The target is a type II toxin-antitoxin system HicA family toxin from the Terrabacteria group.

Target sequence: MGRREKLLARIRNNPKGVRFEDLTKLLEWYGFELKRVKGSHHAYTRGCHNLIVPKRKPHLHSYVVKDALKILDELLEDEEDG

Starting antibody Fv, numbered sequentially along each chain: VH: QVQLVQSGAEVKKPGSSVKVSCKASGGRLSSSLISWVRQAPGQGLEWMGWIGVSRGNTNYAQKFQGRVIITADESSNTAYMELNSLKSEDTAVYYCAKPYISRPDDDSPAIYINLAIWGQGTMVTVSS VL: DIVLTQTPLSLPVSLGDQASISCRSSQSLQNVEGKNFLHWYLQKPGQSPKLLIYKASNRLSGVPDRFSGSGSGTDFTLKISRVEAEDLGVYFCSQDYQNGPYTFGAGTKLELK

Co-folded model of the target and the binder:
Amino acid sequence: MGRREKLLARIRNNPKGVRFEDLTKLLEWYGFELKRVKGSHHAYTRGCHNLIVPKRKPHLHSYVVKDALKILDELLEDEEDG
Amino acid sequence: QVQLVQSGAEVKKPGSSVKVSCKASGGRLSSSLISWVRQAPGQGLEWMGWIGVSRGNTNYAQKFQGRVIITADESSNTAYMELNSLKSEDTAVYYCAKPYISRPDDDSPAIYINLAIWGQGTMVTVSS
Amino acid sequence: DIVLTQTPLSLPVSLGDQASISCRSSQSLQNVEGKNFLHWYLQKPGQSPKLLIYKASNRLSGVPDRFSGSGSGTDFTLKISRVEAEDLGVYFCSQDYQNGPYTFGAGTKLELK
Repeated sequence: MGRREKLLARIRNNPKGVRFEDLTKLLEWYGFELKRVKGSHHAYTRGCHNLIVPKRKPHLHSYVVKDALKILDELLEDEEDG
Repeated sequence: QVQLVQSGAEVKKPGSSVKVSCKASGGRLSSSLISWVRQAPGQGLEWMGWIGVSRGNTNYAQKFQGRVIITADESSNTAYMELNSLKSEDTAVYYCAKPYISRPDDDSPAIYINLAIWGQGTMVTVSS
Repeated sequence: DIVLTQTPLSLPVSLGDQASISCRSSQSLQNVEGKNFLHWYLQKPGQSPKLLIYKASNRLSGVPDRFSGSGSGTDFTLKISRVEAEDLGVYFCSQDYQNGPYTFGAGTKLELK
């Protein structure tokens, strides 16, 4: 099990305890790119998927984490191109 | 390896419509942005729009808004571009294109490169 | 829309020459992490465009190392260290900085003198 899958599992197990840096690292490991930042709002995109991640300490709002997990679940159903 | 195969050339009259298909083989269109790009003879490339296959959402270039309809059918692994109210200036080769996506290993970020894999093109000629 | 301006529009060369093609963007293509959303394609006659360089400087697998991309923000360059016959054709830069519209440069035709 690689680092990406371990981080995903940790985030799934405790979405209320997720730091901004952990979620954004996960997003990048799944191919999301940070396009812009406006205030605390970090806009991450991959293909048709768009996520706004409001930076917050000590942890992100759990609804942000849950929205991200829903999108990642959709992506894991797809085959890679190679 | 993923390939995009488009429908054959078409000759159309002004005022009619054309619907070009783009079928993926060797992989799935799911969660990809499928873009349509055209090229008039001797001219550059012009992006027409994309569809997010899994969600069905679209984004159209302003020039084509109201005339272009981009759709996808996941069950047939095929995307479609329909251009209505054809004019002679719509004579062009129409391409579909999709991202290249790979995960080189479990510890590396995924590589996502838009407009990386292109269909062979479909010539659409609009003449009276 | 983000306008990409390529220069030159025509670049006559002899085989073995170095070639340099410029792409200037009407606004920055660099995100806050320093990644540049500018890409280079080669289109040979009768063929679809073929991606060579993604995100300014990354060669796609299988692209010869005589191709190199550089630049950031608004100014980008594609260089070919020693032009070969298979390199002839039209080069386009493109951007996907936002989720649309995507835009392309007008192209640079690399051709024999």

All structures here are computed, so every effect on binding is a prediction and not a measurement.

## Mutant 1: heavy G52S

Heavy G52, in CDR-H2, only grazes target C48. With G52S, the modelled interaction is essentially unchanged. Serine makes the same glancing contact, apparently gaining nothing from its hydroxyl. The starting sequence remains the working design.

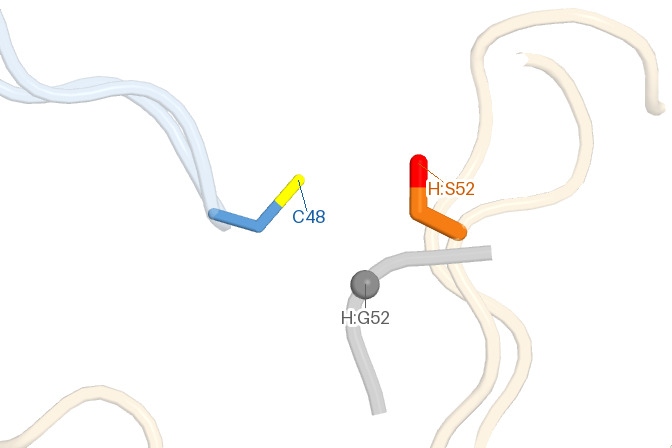
Heavy G52S near target C48, with the old side chain gray, the new one orange and target residues blue. Dashes in these pictures mark polar contacts in a single prediction; only those that persist from model to model count as bonds in the text.

## Mutant 2: heavy R103A

Heavy R103, in CDR-H3, forms a salt bridge with target E80 but also lies against the like-charged target R4. R103A performs about equally in silico and is not kept. Alanine makes no lasting contact, so losing an attraction and a repulsion together may roughly cancel.

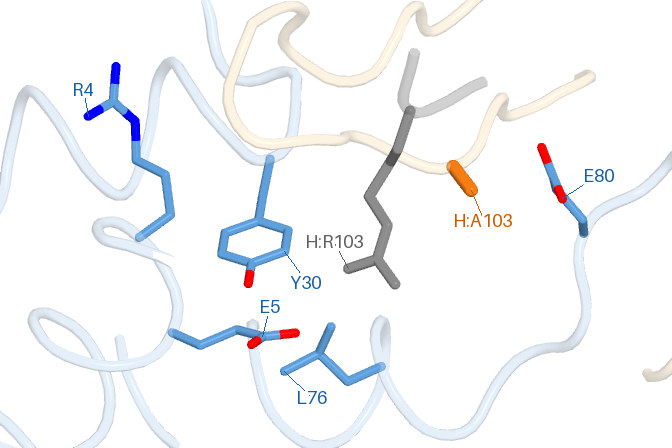
Heavy R103A with target R4, E5, Y30, L76 and E80.

## Mutant 3: heavy Y112K

Y112K replaces a CDR-H3 ring that rests on target R46 and G47 and hydrogen-bonds to the G47 backbone. It is predicted to destabilize the complex severely, and no reliable pose emerges. Lysine probably fails on two counts: it offers no flat packing surface, and it brings positive charge toward an arginine.

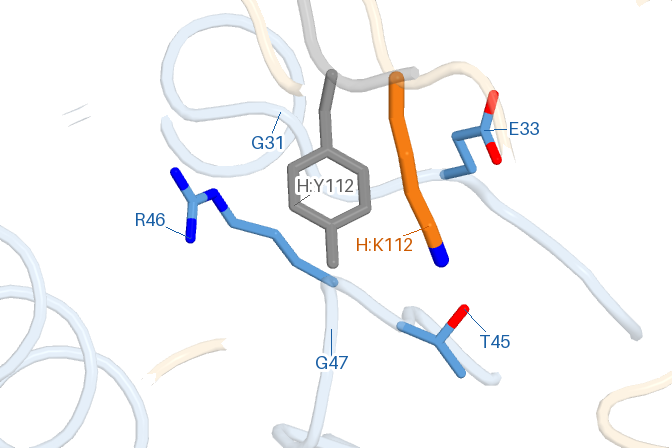
Heavy Y112K with target T45, R46 and G47.

## Mutant 4: light N31W and K35Y

In CDR-L1, light N31 hydrogen-bonds to the target L34 backbone, while light K35 pairs with target E33. The calculation strongly disfavors N31W with K35Y and cannot place the antibody with confidence. Bulky rings may suit this polar strand edge poorly, though either substitution could be responsible.

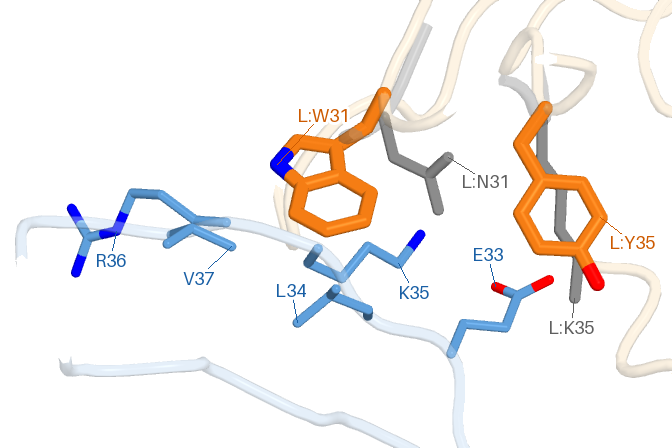
Light N31W and K35Y beside target E33, L34 and K35.

## Mutant 5: heavy A110W

Heavy A110, in CDR-H3, touches target Y30 and shares a backbone hydrogen bond with target W29. With A110W, the modelled interaction gets much stronger, and this becomes the working design. Tryptophan keeps the backbone bond and packs against target R4, Y30 and L76. Its broad ring likely covers a surface between helices that alanine is too small to reach.

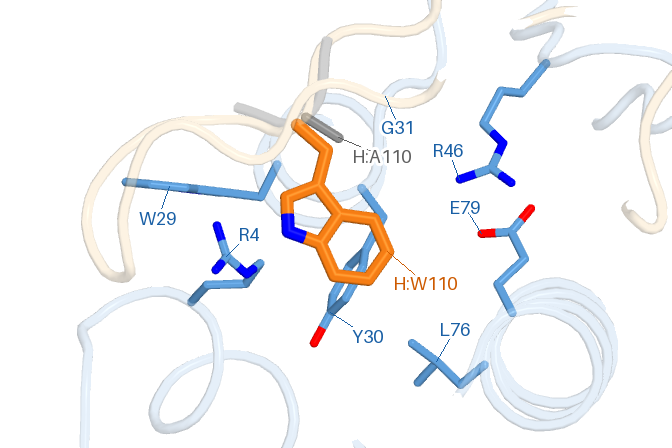
Heavy A110W among target R4, W29, Y30 and L76.

## Mutant 6: heavy R28T, S54G, R103Y and Y112K

These substitutions alter heavy R28, against target D81; heavy S54, just reaching target D78; heavy R103, now paired with target E79; and heavy Y112, on target R46 and G47. The mutant is far inferior by the score and has no dependable pose. Y112K, already damaging alone, could explain this, leaving the others unjudged.

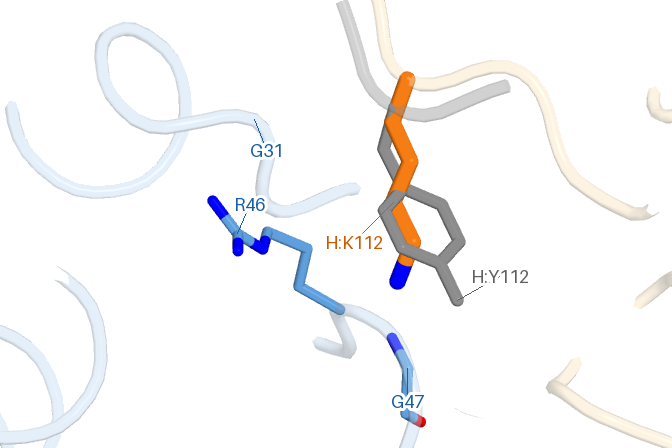
Heavy Y112K, laid onto the earlier design's pose, with target G31, R46 and G47.

## Mutant 7: heavy S30T and L33W

In CDR-H1, heavy S30 brushes target E79, and heavy L33 lies on target G47 and C48. Together, S30T and L33W underperform in silico. Threonine hydrogen-bonds to target D78, but tryptophan packs only on C48, and heavy R55 loses its packing against target H49. The large ring may fit this loop poorly, although its effect is not isolated.

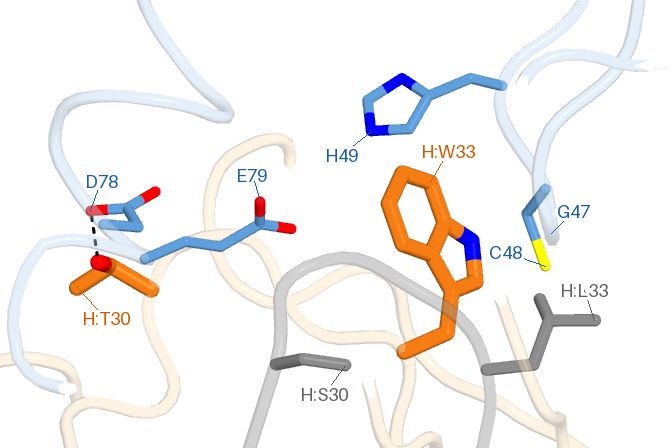
Heavy L33W and S30T with target G47, C48, H49 and D78.

## Mutant 8: heavy S108D, W110F and Y112S, light V32W

Heavy S108 bonds through its backbone to target R4, heavy W110 and Y112 cover their respective patches, and light V32 touches target L34 and V37. Replacing all four is predicted to destabilize the complex greatly. Without a trustworthy pose the cause is uncertain, but shrinking both aromatic side chains is a plausible one.

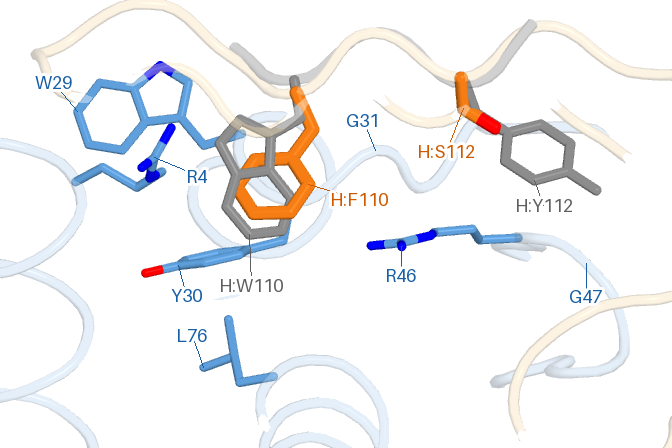
Heavy W110F and Y112S with target R4, Y30, R46, G47 and L76.

## Mutant 9: heavy S32G, P109R and Y112G, light F37Y

Heavy S32 has no stable target contact, heavy P109 rests on target W29, and heavy Y112 covers target R46 and G47. Light F37 lies against target E33 and K35. The mutant is heavily disfavored by the calculation.

Heavy R109 gains hydrogen bonds to the target E28 and F32 backbones, and light Y37 gains one to target E33. Heavy G112, however, loses hold of the target. New hydrogen bonds seemingly cannot compensate for the missing ring.

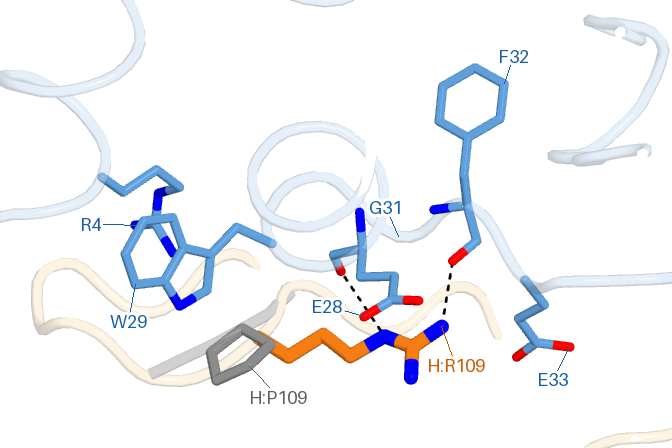
Heavy P109R with target E28, W29 and F32.

## Mutant 10: heavy L33Y

L33Y puts a ring where heavy L33 meets target G47 and C48. The result is level by the score, and leucine stays. Tyrosine packs on target C48 and H49, while heavy R55 loses H49, which suggests an exchange of contacts with no net gain.

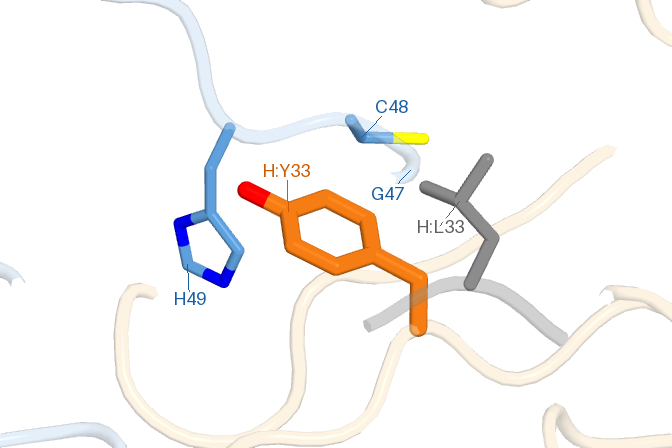
Heavy L33Y with target G47, C48 and H49.

## Mutant 11: heavy R55M

Heavy R55, in CDR-H2, packs against target H49 and forms a salt bridge with target E74. R55M leaves predicted stability about the same and is not adopted. Methionine settles on target C48, so the salt bridge appears replaceable by nonpolar contact.

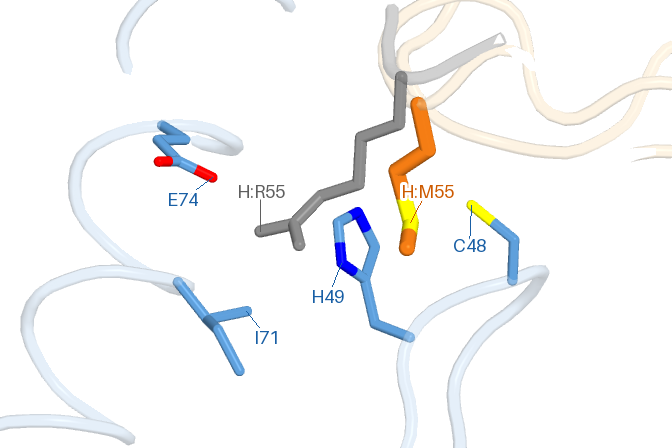
Heavy R55M with target C48, H49 and E74.

## Mutant 12: heavy S31A, light V32P

Heavy S31 skims target C48, H49, L75, D78 and E79, while light V32 touches target L34 and V37. The combination of S31A and V32P outperforms the working design in silico and replaces it.

Alanine packs on target D78. Proline lies along the whole target stretch from L34 to V37, and light Y97 adds a hydrogen bond to the target K35 backbone. Proline's constrained ring may hold CDR-L1 in a shape that suits the strand, but the two substitutions share the credit.

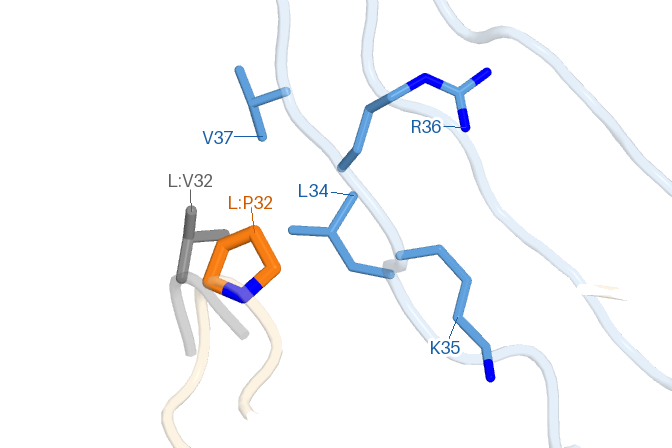
Light V32P along target L34, K35, R36 and V37.

## Mutant 13: light P32I

P32I exchanges the proline lying along target L34 to V37 for a branched, nonpolar side chain. The modelled interaction gets weaker, so proline stays. Isoleucine touches only L34, and the added bond from light Y97 disappears. This single substitution suggests that shape matters more here than hydrophobic bulk.

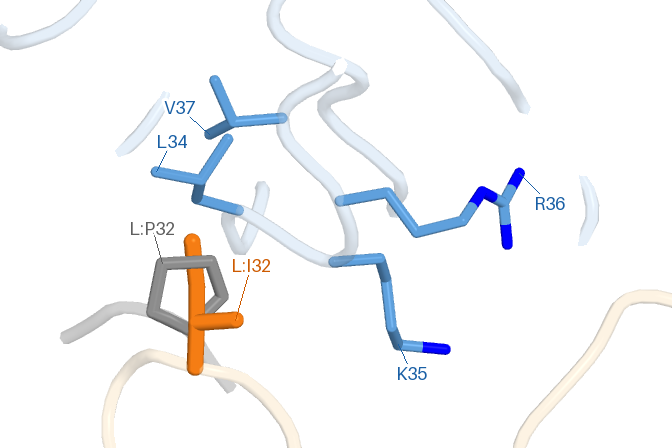
Light P32I along target L34, K35, R36 and V37.

## Mutant 14: heavy A31S, S54G and Y112F, light Y97L

Heavy A31 packs on target D78, heavy S54 now hydrogen-bonds to it, and heavy Y112 covers target R46 and G47. Light Y97, in CDR-L3, packs on and bonds to target K35. The mutant is superior by the score, and all four substitutions enter the working design.

The restored heavy S31 bonds to D78 as heavy G54 lets go. Heavy F112 preserves the packing, so the tyrosine hydroxyl looks dispensable, and light L97 keeps its backbone bond. Heavy I101 gains contact with target R46, and light N99 bonds to target N50. No single substitution can be credited.

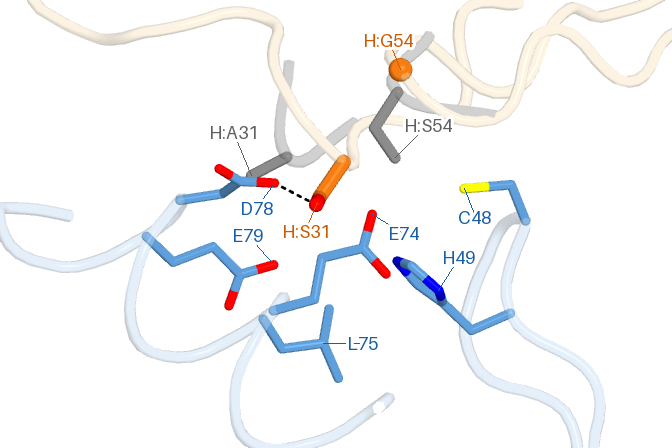
Heavy A31S and S54G near target L75, D78 and E79, with the old binder laid onto the new pose.

## Mutant 15: heavy R28L, S31T, I101A and W110Y

Heavy R28 now forms a salt bridge with target D78 and bonds to the backbone there, while heavy S31 also holds D78. Heavy I101 lies on target R46, and heavy W110 spans target R4, Y30 and L76. This mutant underperforms by a wide margin in silico.

Threonine retains D78, but leucine loses the salt bridge, alanine leaves R46 and tyrosine misses L76. These losses probably outweigh new hydrogen bonds to target E80 and D81.

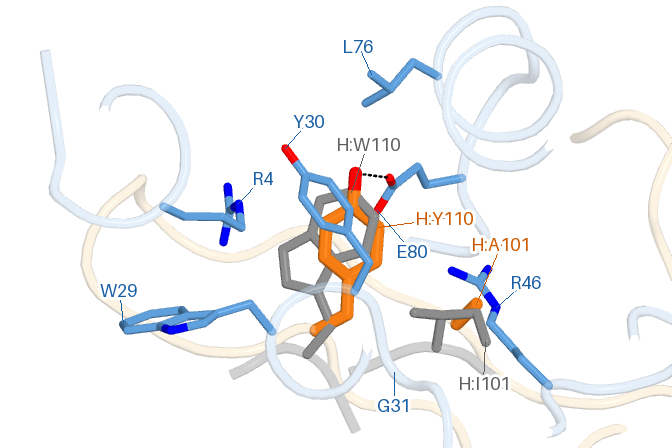
Heavy W110Y and I101A with target R4, Y30, R46, L76 and E80.

## Mutant 16: heavy L33A, R55Y, R103Y and W110A

Heavy L33 touches target G47 and C48, heavy R55 and R103 pair with target E74 and E79, and heavy W110 covers its helical patch. The calculation disfavors the combined substitutions.

Both salt bridges give way to tyrosine hydrogen bonds, and heavy A110 no longer reaches target R4 or L76. Removing tryptophan is the likeliest cost, perhaps softened by heavy Y103 packing on target R4 and Y30.

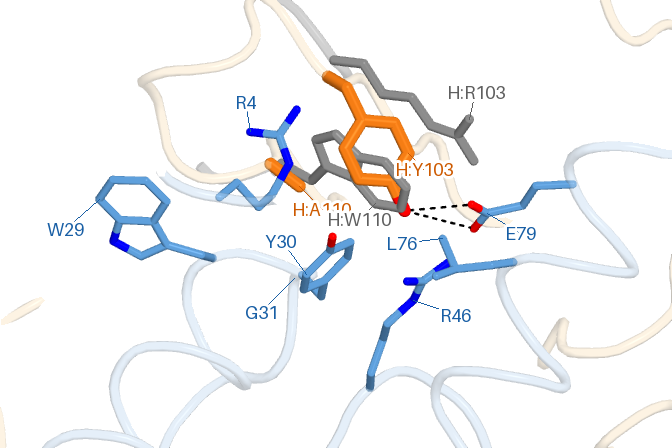
Heavy W110A and R103Y with target R4, Y30, L76 and E79.

## Mutant 17: heavy N57Y, D107V, S108L and W110M

Heavy N57 bonds to the target C48 backbone, and heavy D107 forms a salt bridge and hydrogen bonds with target R3. Heavy S108 and W110 both contact target R4. With all four replaced, the modelled interaction gets much weaker.

Leucine preserves the backbone bond to R4, but tyrosine and valine lose their predecessors' polar bonds, and methionine reaches neither R4 nor L76. The penalty may well be cumulative.

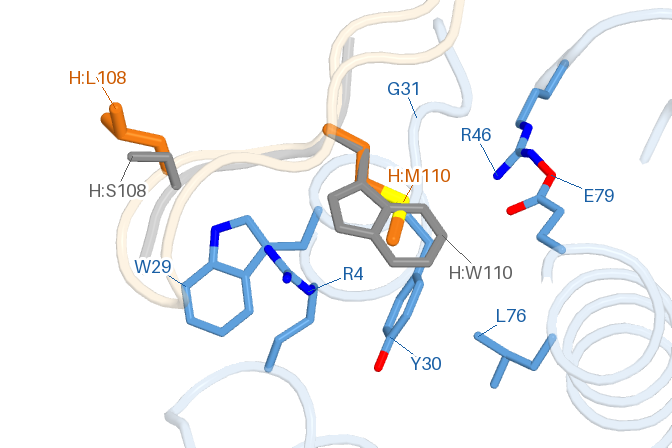
Heavy W110M and S108L with target R4, W29, Y30 and L76.

## Mutant 18: heavy P109V

Heavy P109 rests on target W29. P109V is neither favored nor disfavored by the calculation, and proline is retained. Valine packs on the same tryptophan, suggesting that either compact nonpolar side chain serves.

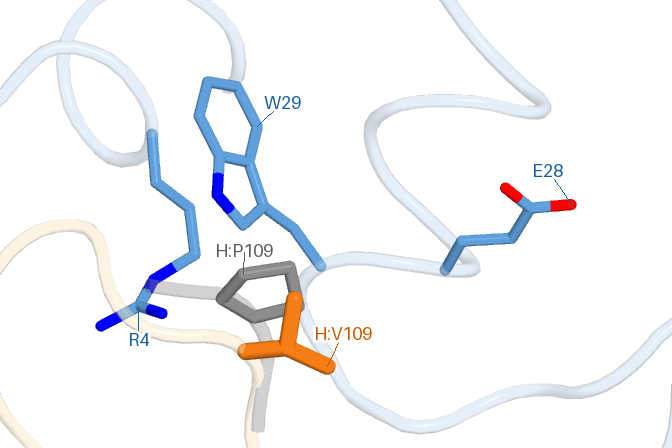
Heavy P109V with target R4, E28 and W29.

## What the target wants from a binder

Mutant 14 is the best design overall and is far superior to the start by the score. It carries heavy S54G, A110W and Y112F with light V32P and Y97L, and its pose is predicted with confidence.

Final sequence: VH: QVQLVQSGAEVKKPGSSVKVSCKASGGRLSSSLISWVRQAPGQGLEWMGWIGVGRGNTNYAQKFQGRVIITADESSNTAYMELNSLKSEDTAVYYCAKPYISRPDDDSPWIFINLAIWGQGTMVTVSS VL: DIVLTQTPLSLPVSLGDQASISCRSSQSLQNPEGKNFLHWYLQKPGQSPKLLIYKASNRLSGVPDRFSGSGSGTDFTLKISRVEAEDLGVYFCSQDLQNGPYTFGAGTKLELK

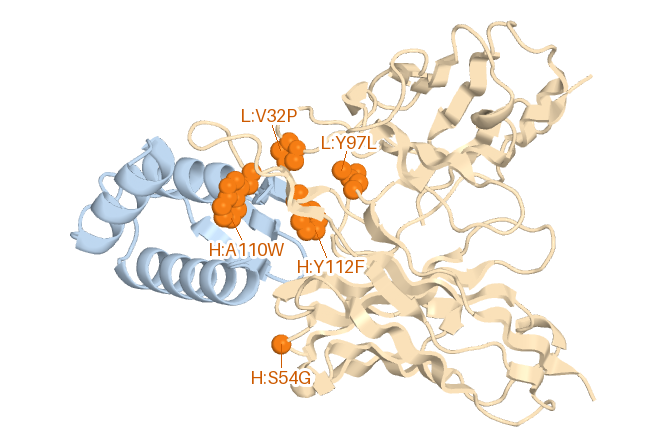
The final complex, with the target pale blue, the binder pale orange and side chains that differ from the start as orange spheres.

The predictions favor two aromatic anchors in CDR-H3: tryptophan at heavy 110, across target R4, Y30 and L76, and phenylalanine or tyrosine at heavy 112, over target R46 and G47. They also favor proline at light 32, along the target L34 to V37 strand.

Around these, the models support keeping the polar partners: heavy R28 and S31 for target D78, heavy D107 for target R3, and light N31 for the target L34 backbone. That evidence is weaker because it comes from combined substitutions. Heavy 52, 55, 103 and 109 each tolerate the single replacement tried, as heavy 33 does tyrosine.

The calculations argue against lysine or small residues at heavy 112, shrinking heavy W110, isoleucine at light 32, and bulky rings at light 31 and 35 together. Extra hydrogen bonds elsewhere do not rescue any modelled mutant that gives up an aromatic anchor.